# Designing a minibinder for a GIY-YIG nuclease family protein

The surface covered by this binder took in a strand at the target's N-terminus and the helices beside it, a mix of exposed backbone, hydrophobic side chains and scattered charges. The target was a GIY-YIG nuclease family protein from Eubacteriales, and the binder a 91-residue minibinder.

Target sequence: MVRIRISENLILIKQEFTDKIIIDEDIENQPKGNRGIYGLFIIENDFKECAYIGKSEIISSRITNHLYKIIDGNHAVIKLNKAFLDKESKILCEFVEPVEYRFDNYYKDAQRLASRECYWIDKYQEINQCIEQVPEGRRPDKNWWNEQAKK

Starting binder: MKKKYSIFIVYEGEEGKDPALNIGFKDEDDEESFDAFVKKIKEENPNAILEKYSIEDLEKKFGKKMLEAIIKNALEEAGIDEEEVELVDLN

Predicted structure:
Amino acid sequence: MVRIRISENLILIKQEFTDKIIIDEDIENQPKGNRGIYGLFIIENDFKECAYIGKSEIISSRITNHLYKIIDGNHAVIKLNKAFLDKESKILCEFVEPVEYRFDNYYKDAQRLASRECYWIDKYQEINQCIEQVPEGRRPDKNWWNEQAKK
Amino acid sequence: MKKKYSIFIVYEGEEGKDPALNIGFKDEDDEESFDAFVKKIKEENPNAILEKYSIEDLEKKFGKKMLEAIIKNALEEAGIDEEEVELVDLN
């Protein structure tokens, strides 16, 4: 019996869909920096638009799962499905920010990762991108928080 | 006349690591069992969580286009000419 083991699905996707999918070298080449914030961007001509911001303990694995759904036309962010089919568009997978372990506490490190995801979603939403995302959890108004923190 | 190959598919999951897909190509004269195939995978990765897939399960998980790429790549790596073989799903 001939047995084949496939563990590098991201490389296979890149090779098979070269004309539609661009993968940031930082995602491919950073085994130790694979924790953090990533983005899925739509490239049309020279214009770059953020469609999705995510967090992961293993970005390459999470990106691979996103790409499977996009290729199949079943991603929750409809704009990504349409971009994959559009002759003028490509999808860029980008490593946005490494978020290393910093605390000797599981929950504090998990909260730090989630906080950075929310920051990047808010940042792109300020320029009318990532409009289909709601940051994890509803947050109080920043002005209200500033007022409480002064007390 | 095309040579028939049976396909075994085992998803190899492990917490904190990228999952792997194990594909076994078994010709008609091969007596190696699915259990032997699984045992070899488990010996190489004792911590793995293994799940048997059919071709239909692969399609649901990866989609048609990606399934075709996976099978094509696996056949090429195995040195099997896809034009000279017929794949049959044993289980």

All structures and outcomes here came from computational predictions judged at the interface, and none was measured. Each trial mutated the best design so far, the incumbent. The starting binder could not be placed on the target with confidence.

Trial 1. E12->I replaced a glutamate in the binder's first strand, whose contacts were unknown. The prediction suggested a less potent binder, and the mutation was dropped. The placement stayed uncertain, so no contact could explain the loss.

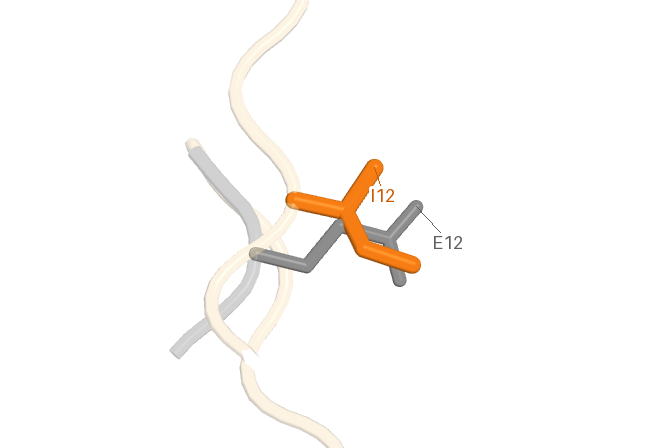
E12->I is shown with the old binder laid onto the new pose, the old side chain gray and the new one orange, while target residues, otherwise blue, are too distant to appear. Each close-up shows one of several predicted models, with close polar atoms joined by dashes; the text goes by what most predictions agree on, which may be fewer bonds.

Trial 2. A20->G removed a methyl group from the binder's second strand, again with no reliable contacts to start from. It registered as a computed regression and was discarded. The pose remained unresolved, though glycine's flexibility generally suits strands poorly.

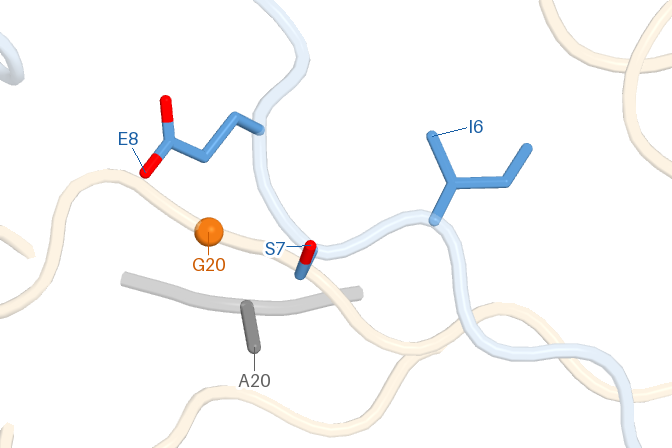
A20->G is shown near target I6, S7 and E8, with the old binder laid onto the new pose.

Trial 3. F62->Y added a hydroxyl to a ring in the binder's second helix that had no assignable partner. Predicted affinity rose, and this variant became the incumbent. The binder now docked confidently, with its Y62 against target Y68. Tyrosine may suit a partly exposed site by offering aromatic packing with a tip that tolerates water.

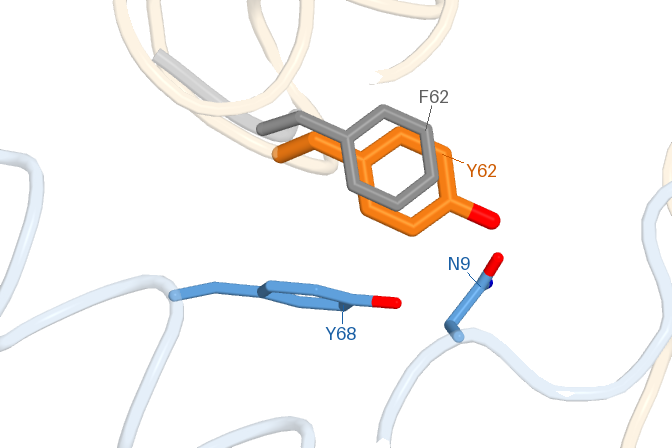
F62->Y is shown with target N9 and Y68.

Trial 4. P19->S, I41->E and I70->L came together. The binder's loop residue P19 had grazed target I6 and S7, its first-helix I41 had leaned on target R3, and its third-helix I70 had met target L12. The modelled binder was far less potent, and the set was rejected. Confident docking disappeared. Putting a charge in place of hydrophobic I41 could have been costly, but the effects could not be separated.

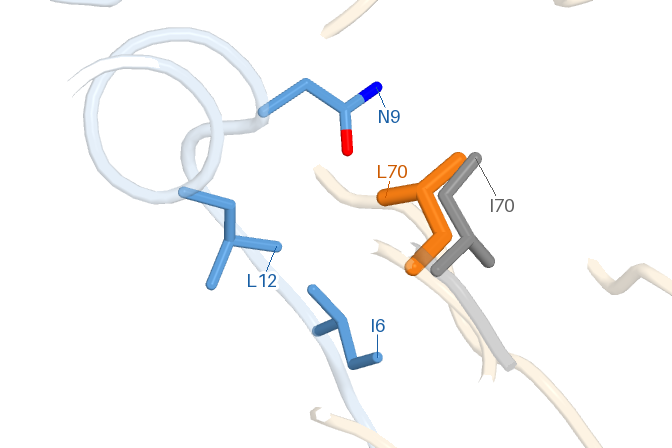
I70->L is shown with target I6, N9 and L12.

Trial 5. K39->R, Y62->F and N73->F each changed a different binder helix. K39 had no lasting partner, Y62 rested on target Y68, and N73 on target L12. The result was a predicted step back, so the incumbent stayed. The pose became uncertain again, which fit with undoing the tyrosine from trial 3, although the other mutations may have contributed.

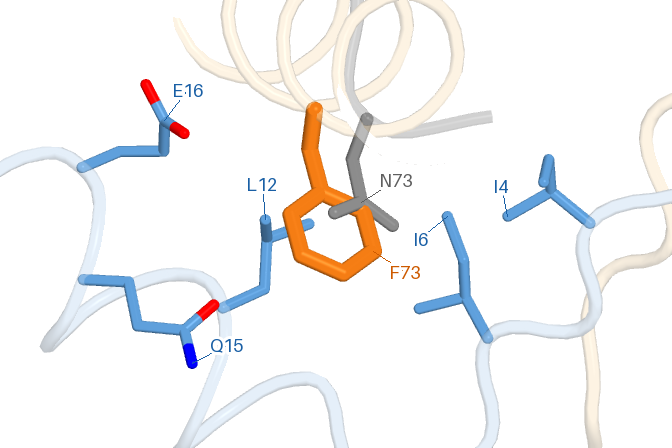
N73->F is shown with target I4, I6, L12, Q15 and E16.

Trial 6. A69->V enlarged a residue in the binder's third helix that touched target E16. Computed affinity increased, and the mutation was carried forward. Valine kept that contact and also reached target L12 and F17. Its branched side chain probably filled hydrophobic space that alanine had left open.

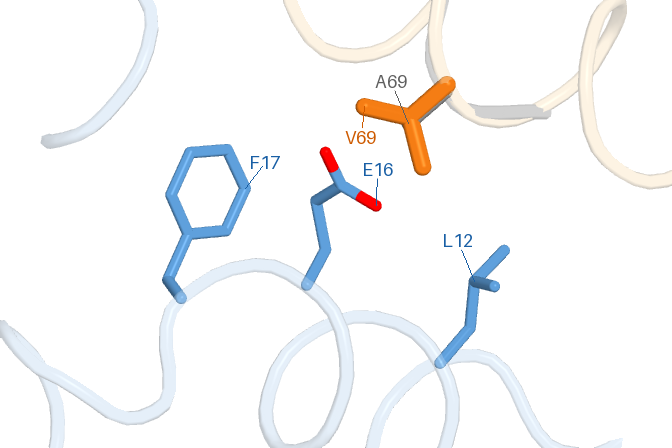
A69->V is shown with target L12, E16 and F17.

Trial 7. I23->L altered a residue in the binder's second strand whose backbone hydrogen-bonded to that of target I4. The variant was predicted to bind less potently and was set aside. The backbone bond moved to target V2, binder E12 switched its salt bridge from target R5 to R3, and binder N22 lost its hydrogen bond to target R3. Beta-branched isoleucine may have supported the strand pairing better.

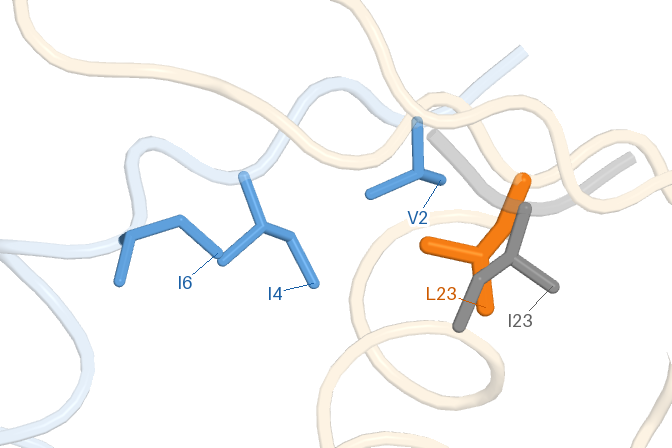
I23->L is shown with target V2, I4 and I6.

Trial 8. P19->S, now alone, replaced the binder proline that lightly brushed target I6 and S7. It was a modelled regression, and proline stayed. Serine only skimmed target E8, and neighbouring binder A20 came away from target S7. Proline's rigidity probably helped shape the loop leading into the strand.

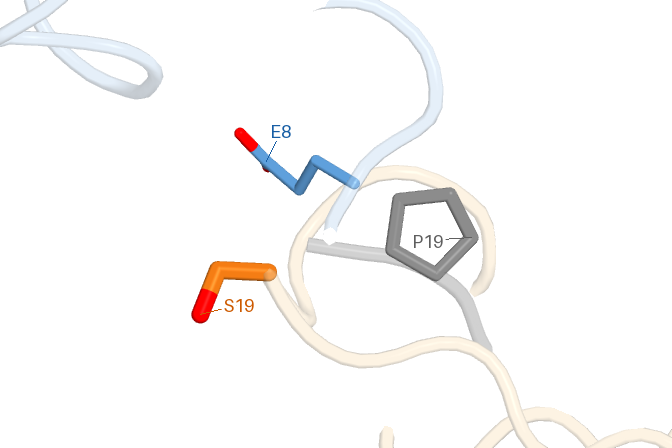
P19->S is shown near target E8, with the old binder overlaid on the new pose.

Trial 9. A20->V, N73->Y and E82->P were combined. Binder A20 had sat against target R5 and S7, binder N73 against target L12, and binder E82 in a loop with no stable contact. Expected affinity rose, and all three joined the incumbent. V20 kept the same partners, Y73 added target I6, and P82 stayed unengaged, while binder F25 lost its backbone bond to target V2. A strand-favoring valine, a broader aromatic surface or a stiffer loop could each have helped, but none was tested alone.

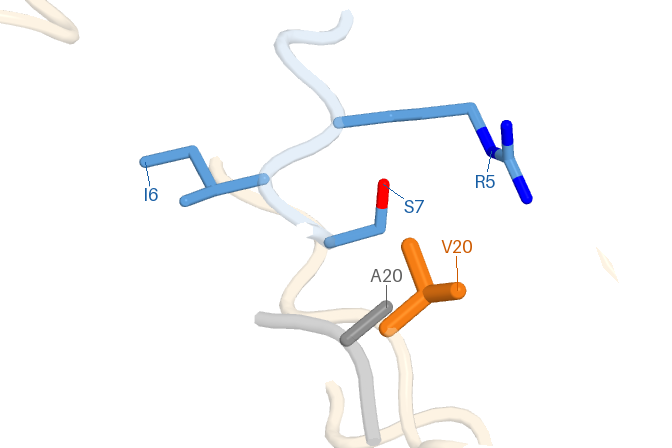
A20->V is shown with target R5, I6 and S7.

Trial 10. F25->Y added a hydroxyl to a second-strand binder residue in faint contact with target M1 and V2. Predicted potency declined, and phenylalanine was retained. Tyrosine settled against target V2, but binder L21 lost its backbone bond to target I6, and packing on target M1 and S7 was lost at binder F8 and V20. The local gain may have come at the expense of pairing further along the strand.

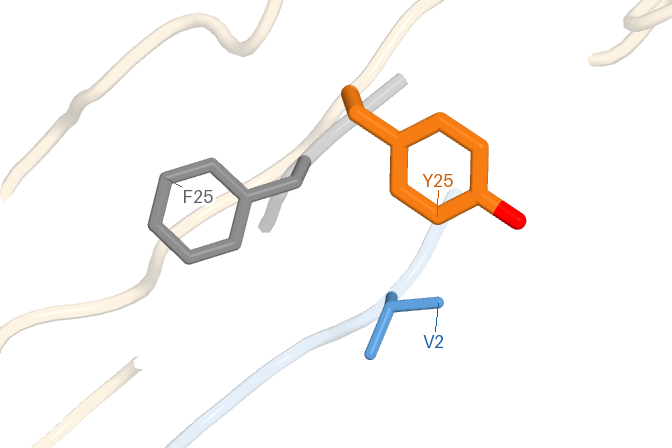
F25->Y is shown beside target V2, with the old binder laid onto the new pose.

Trial 11. Y62->L exchanged the binder ring lying against target Y68 for an aliphatic side chain. This was a computed setback, so tyrosine stayed. Leucine still reached target Y68, but the pose shifted. Binder E12 traded target R5 for R3, binder D18 gained hydrogen bonds to target S7, and binder F8 and V20 left target M1 and S7. Leucine may have matched the target's ring less well than tyrosine did.

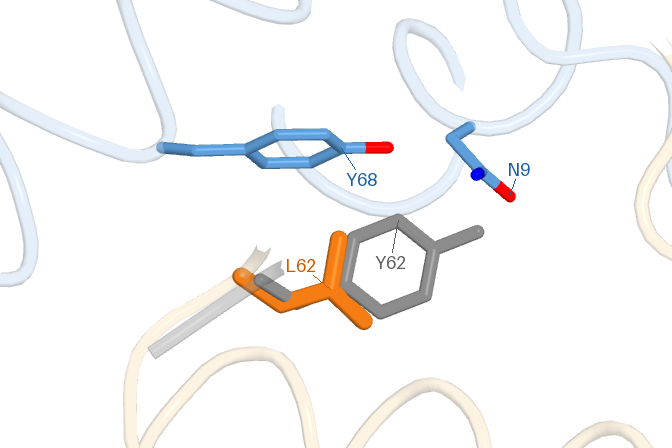
Y62->L is shown with target N9 and Y68.

Trial 12. E31->F replaced a binder loop glutamate that had no persistent contact with the target. Modelled affinity went up, making this the incumbent. Phenylalanine did not engage the target either, but the pose shifted, pairing binder E12 with target R3 and binder D18 with target S7. The same contact changes had accompanied a loss in trial 11, so they did not explain this gain.

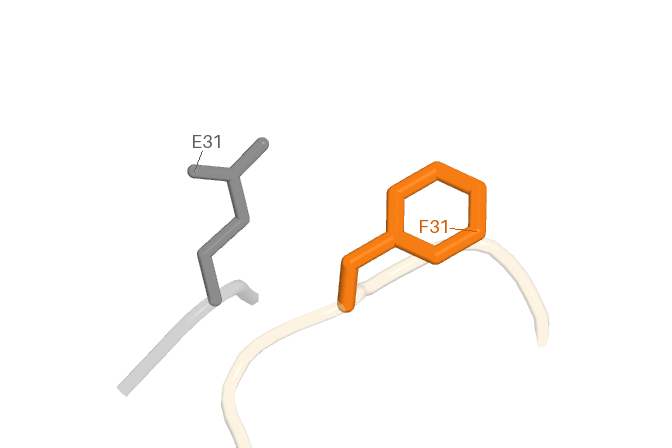
E31->F is shown with no target residue close enough to draw.

Trial 13. A78->E put a charge in the binder's third helix, where alanine just reached target V2. The binder was predicted to be about equally potent, and the incumbent stood. Glutamate lay against target V2 and hydrogen-bonded to the backbone of target M1. The cost of restraining and partly desolvating it may have cancelled those gains.

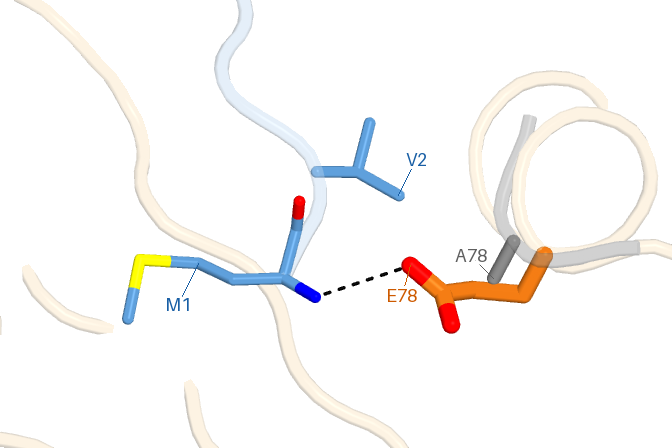
A78->E is shown with target M1 and V2.

Trial 14. N45->Y placed a ring at a binder loop position with no regular target partner. The prediction was a large regression, and the mutation was dropped. Tyrosine pressed against target M1, while binder K40 lost its contact there. Hydrogen bonds from binder N22 to target R3 and from binder D18 to the backbone of target S7 also went. The ring may have crowded an already occupied site.

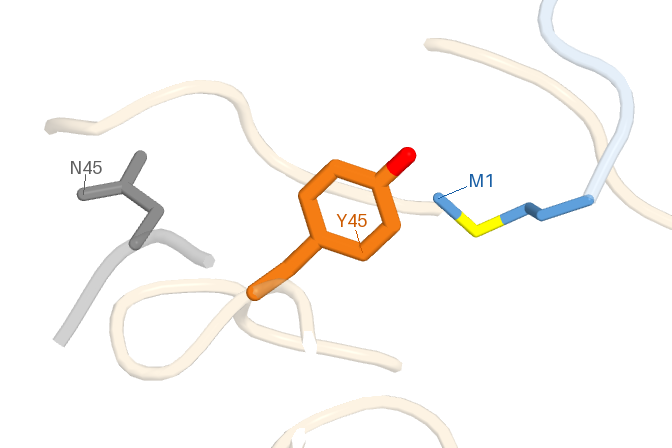
N45->Y is shown beside target M1, with the old binder overlaid on the new pose.

Trial 15. F34->K swapped an aromatic for a charge in the binder's first helix, at a position making no consistent target contact. Predicted affinity fell, and the incumbent was kept. Lysine found no partner either, yet binder K40 lost target M1 and the backbone of binder K65 lost its hydrogen bond to target D72. The phenylalanine may have supported the binder's own fold.

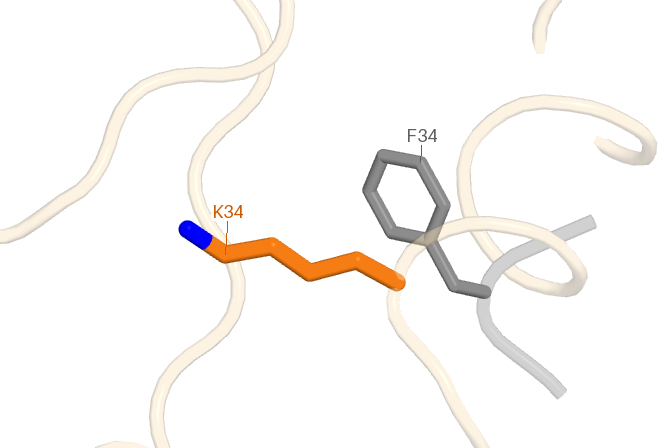
F34->K is shown with no target residue within drawing range.

Trial 16. K72->E reversed the charge of a third-helix binder residue that formed a salt bridge with target E16. The computed binder was much less potent, so lysine stayed. Glutamate held no lasting contact, binder L21 came off target I6, and binder K65 lost its backbone bond to target D72. Replacing attraction to target E16 with repulsion was the likely cause.

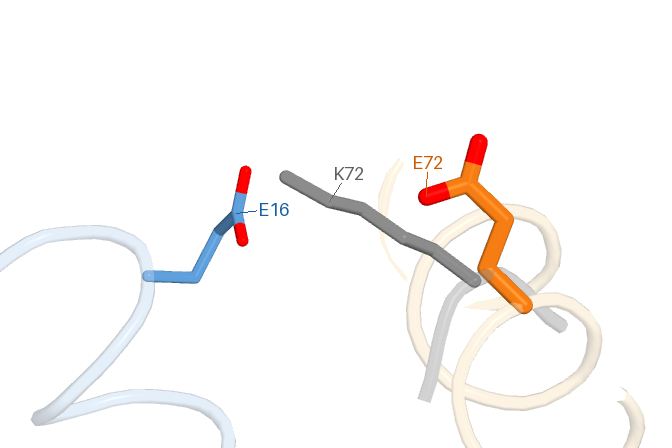
K72->E is shown with target E16.

Trial 17. Y62->V put a short, branched side chain where the binder's tyrosine met target Y68. It marked a steep predicted regression and was rejected. Valine still touched target Y68, but the backbones of binder K64 and K65 lost their hydrogen bonds to target D72. Being smaller and less suited to helices, valine may have mispositioned the start of the next helix.

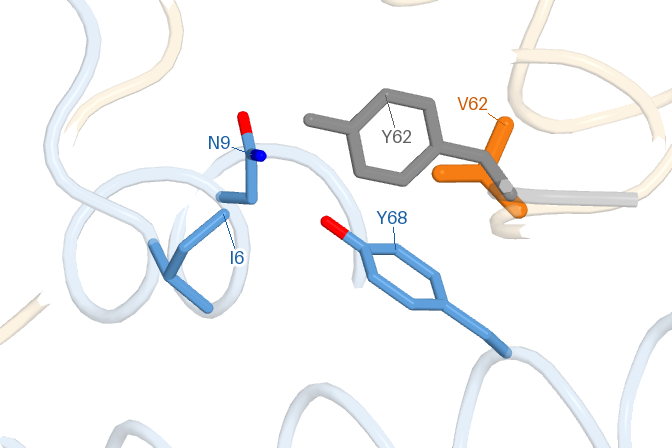
Y62->V is shown with target I6, N9 and Y68.

Trial 18. D18->H, L21->E and N22->R changed the binder's second strand and the loop before it. D18 had hydrogen-bonded to target S7, L21 had paired with the backbone of target I4 and covered target I6, and N22 had touched target M1 and hydrogen-bonded to target R3. Expected affinity fell sharply, and none was kept. In a shifted pose, binder H18 disengaged, E21 only grazed the target, and R22 sat against the like charge of target R3. Repulsion, lost hydrogen bonds and lost hydrophobic packing were all plausible contributors.

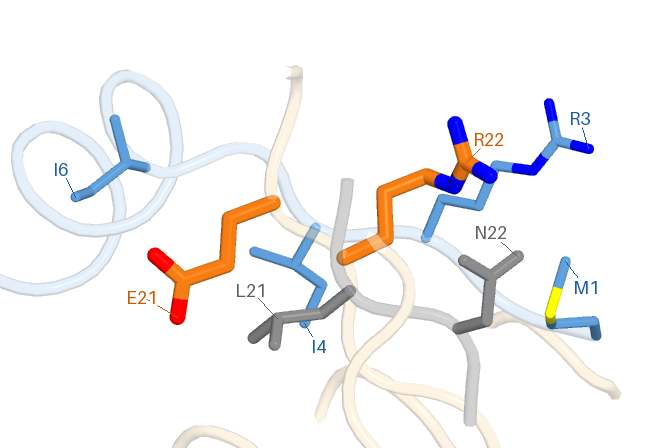
N22->R and L21->E are shown with target M1, R3, I4 and I6, with the old binder laid onto the new pose.

The best design overall came from trial 12. It carried A20->V, E31->F, F62->Y, A69->V, N73->Y and E82->P, had a confidently modelled interface, and was predicted to bind far better than the start.

Final binder: MKKKYSIFIVYEGEEGKDPVLNIGFKDEDDFESFDAFVKKIKEENPNAILEKYSIEDLEKKYGKKMLEVIIKYALEEAGIDPEEVELVDLN

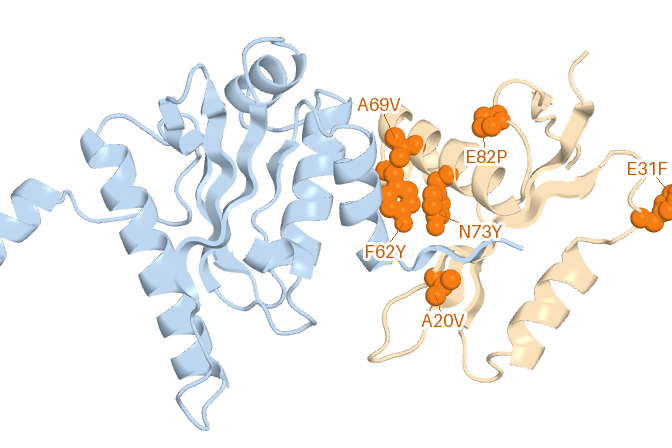
The final complex is shown with the target pale blue, the binder pale orange and the side chains that differ from the start as orange spheres.

What this target wanted, as far as the predictions went, began with a binder strand paired to its N-terminal strand. The backbones of binder P19, L21 and I23 bonded to those of target I6, I4 and V2. Proline was favored over serine at binder position 19, and isoleucine over leucine at 23. Around that pairing, acidic binder E12 and polar N22 met target R3, binder D18 held target S7, and binder F37, K40 and I41 gathered around target M1.

On the target's helices, the predictions favored tyrosine at binder position 62 against target Y68, a compact hydrophobic valine at 69 against target L12, E16 and F17, and a positive charge at 72 opposite target E16. Binder M66 and Y73 supplied further packing, and the backbones of binder K64 and K65 bonded to target D72.

The predictions argued against an acid facing target E16, aliphatic residues at binder position 62, glycine at 20, lysine at 34 and a bulky ring at 45. A positive charge beside target R3 was also suspect, though never tested alone. A new local contact was no assurance of better predicted binding, particularly when hydrogen bonds along the target's strand were lost in exchange.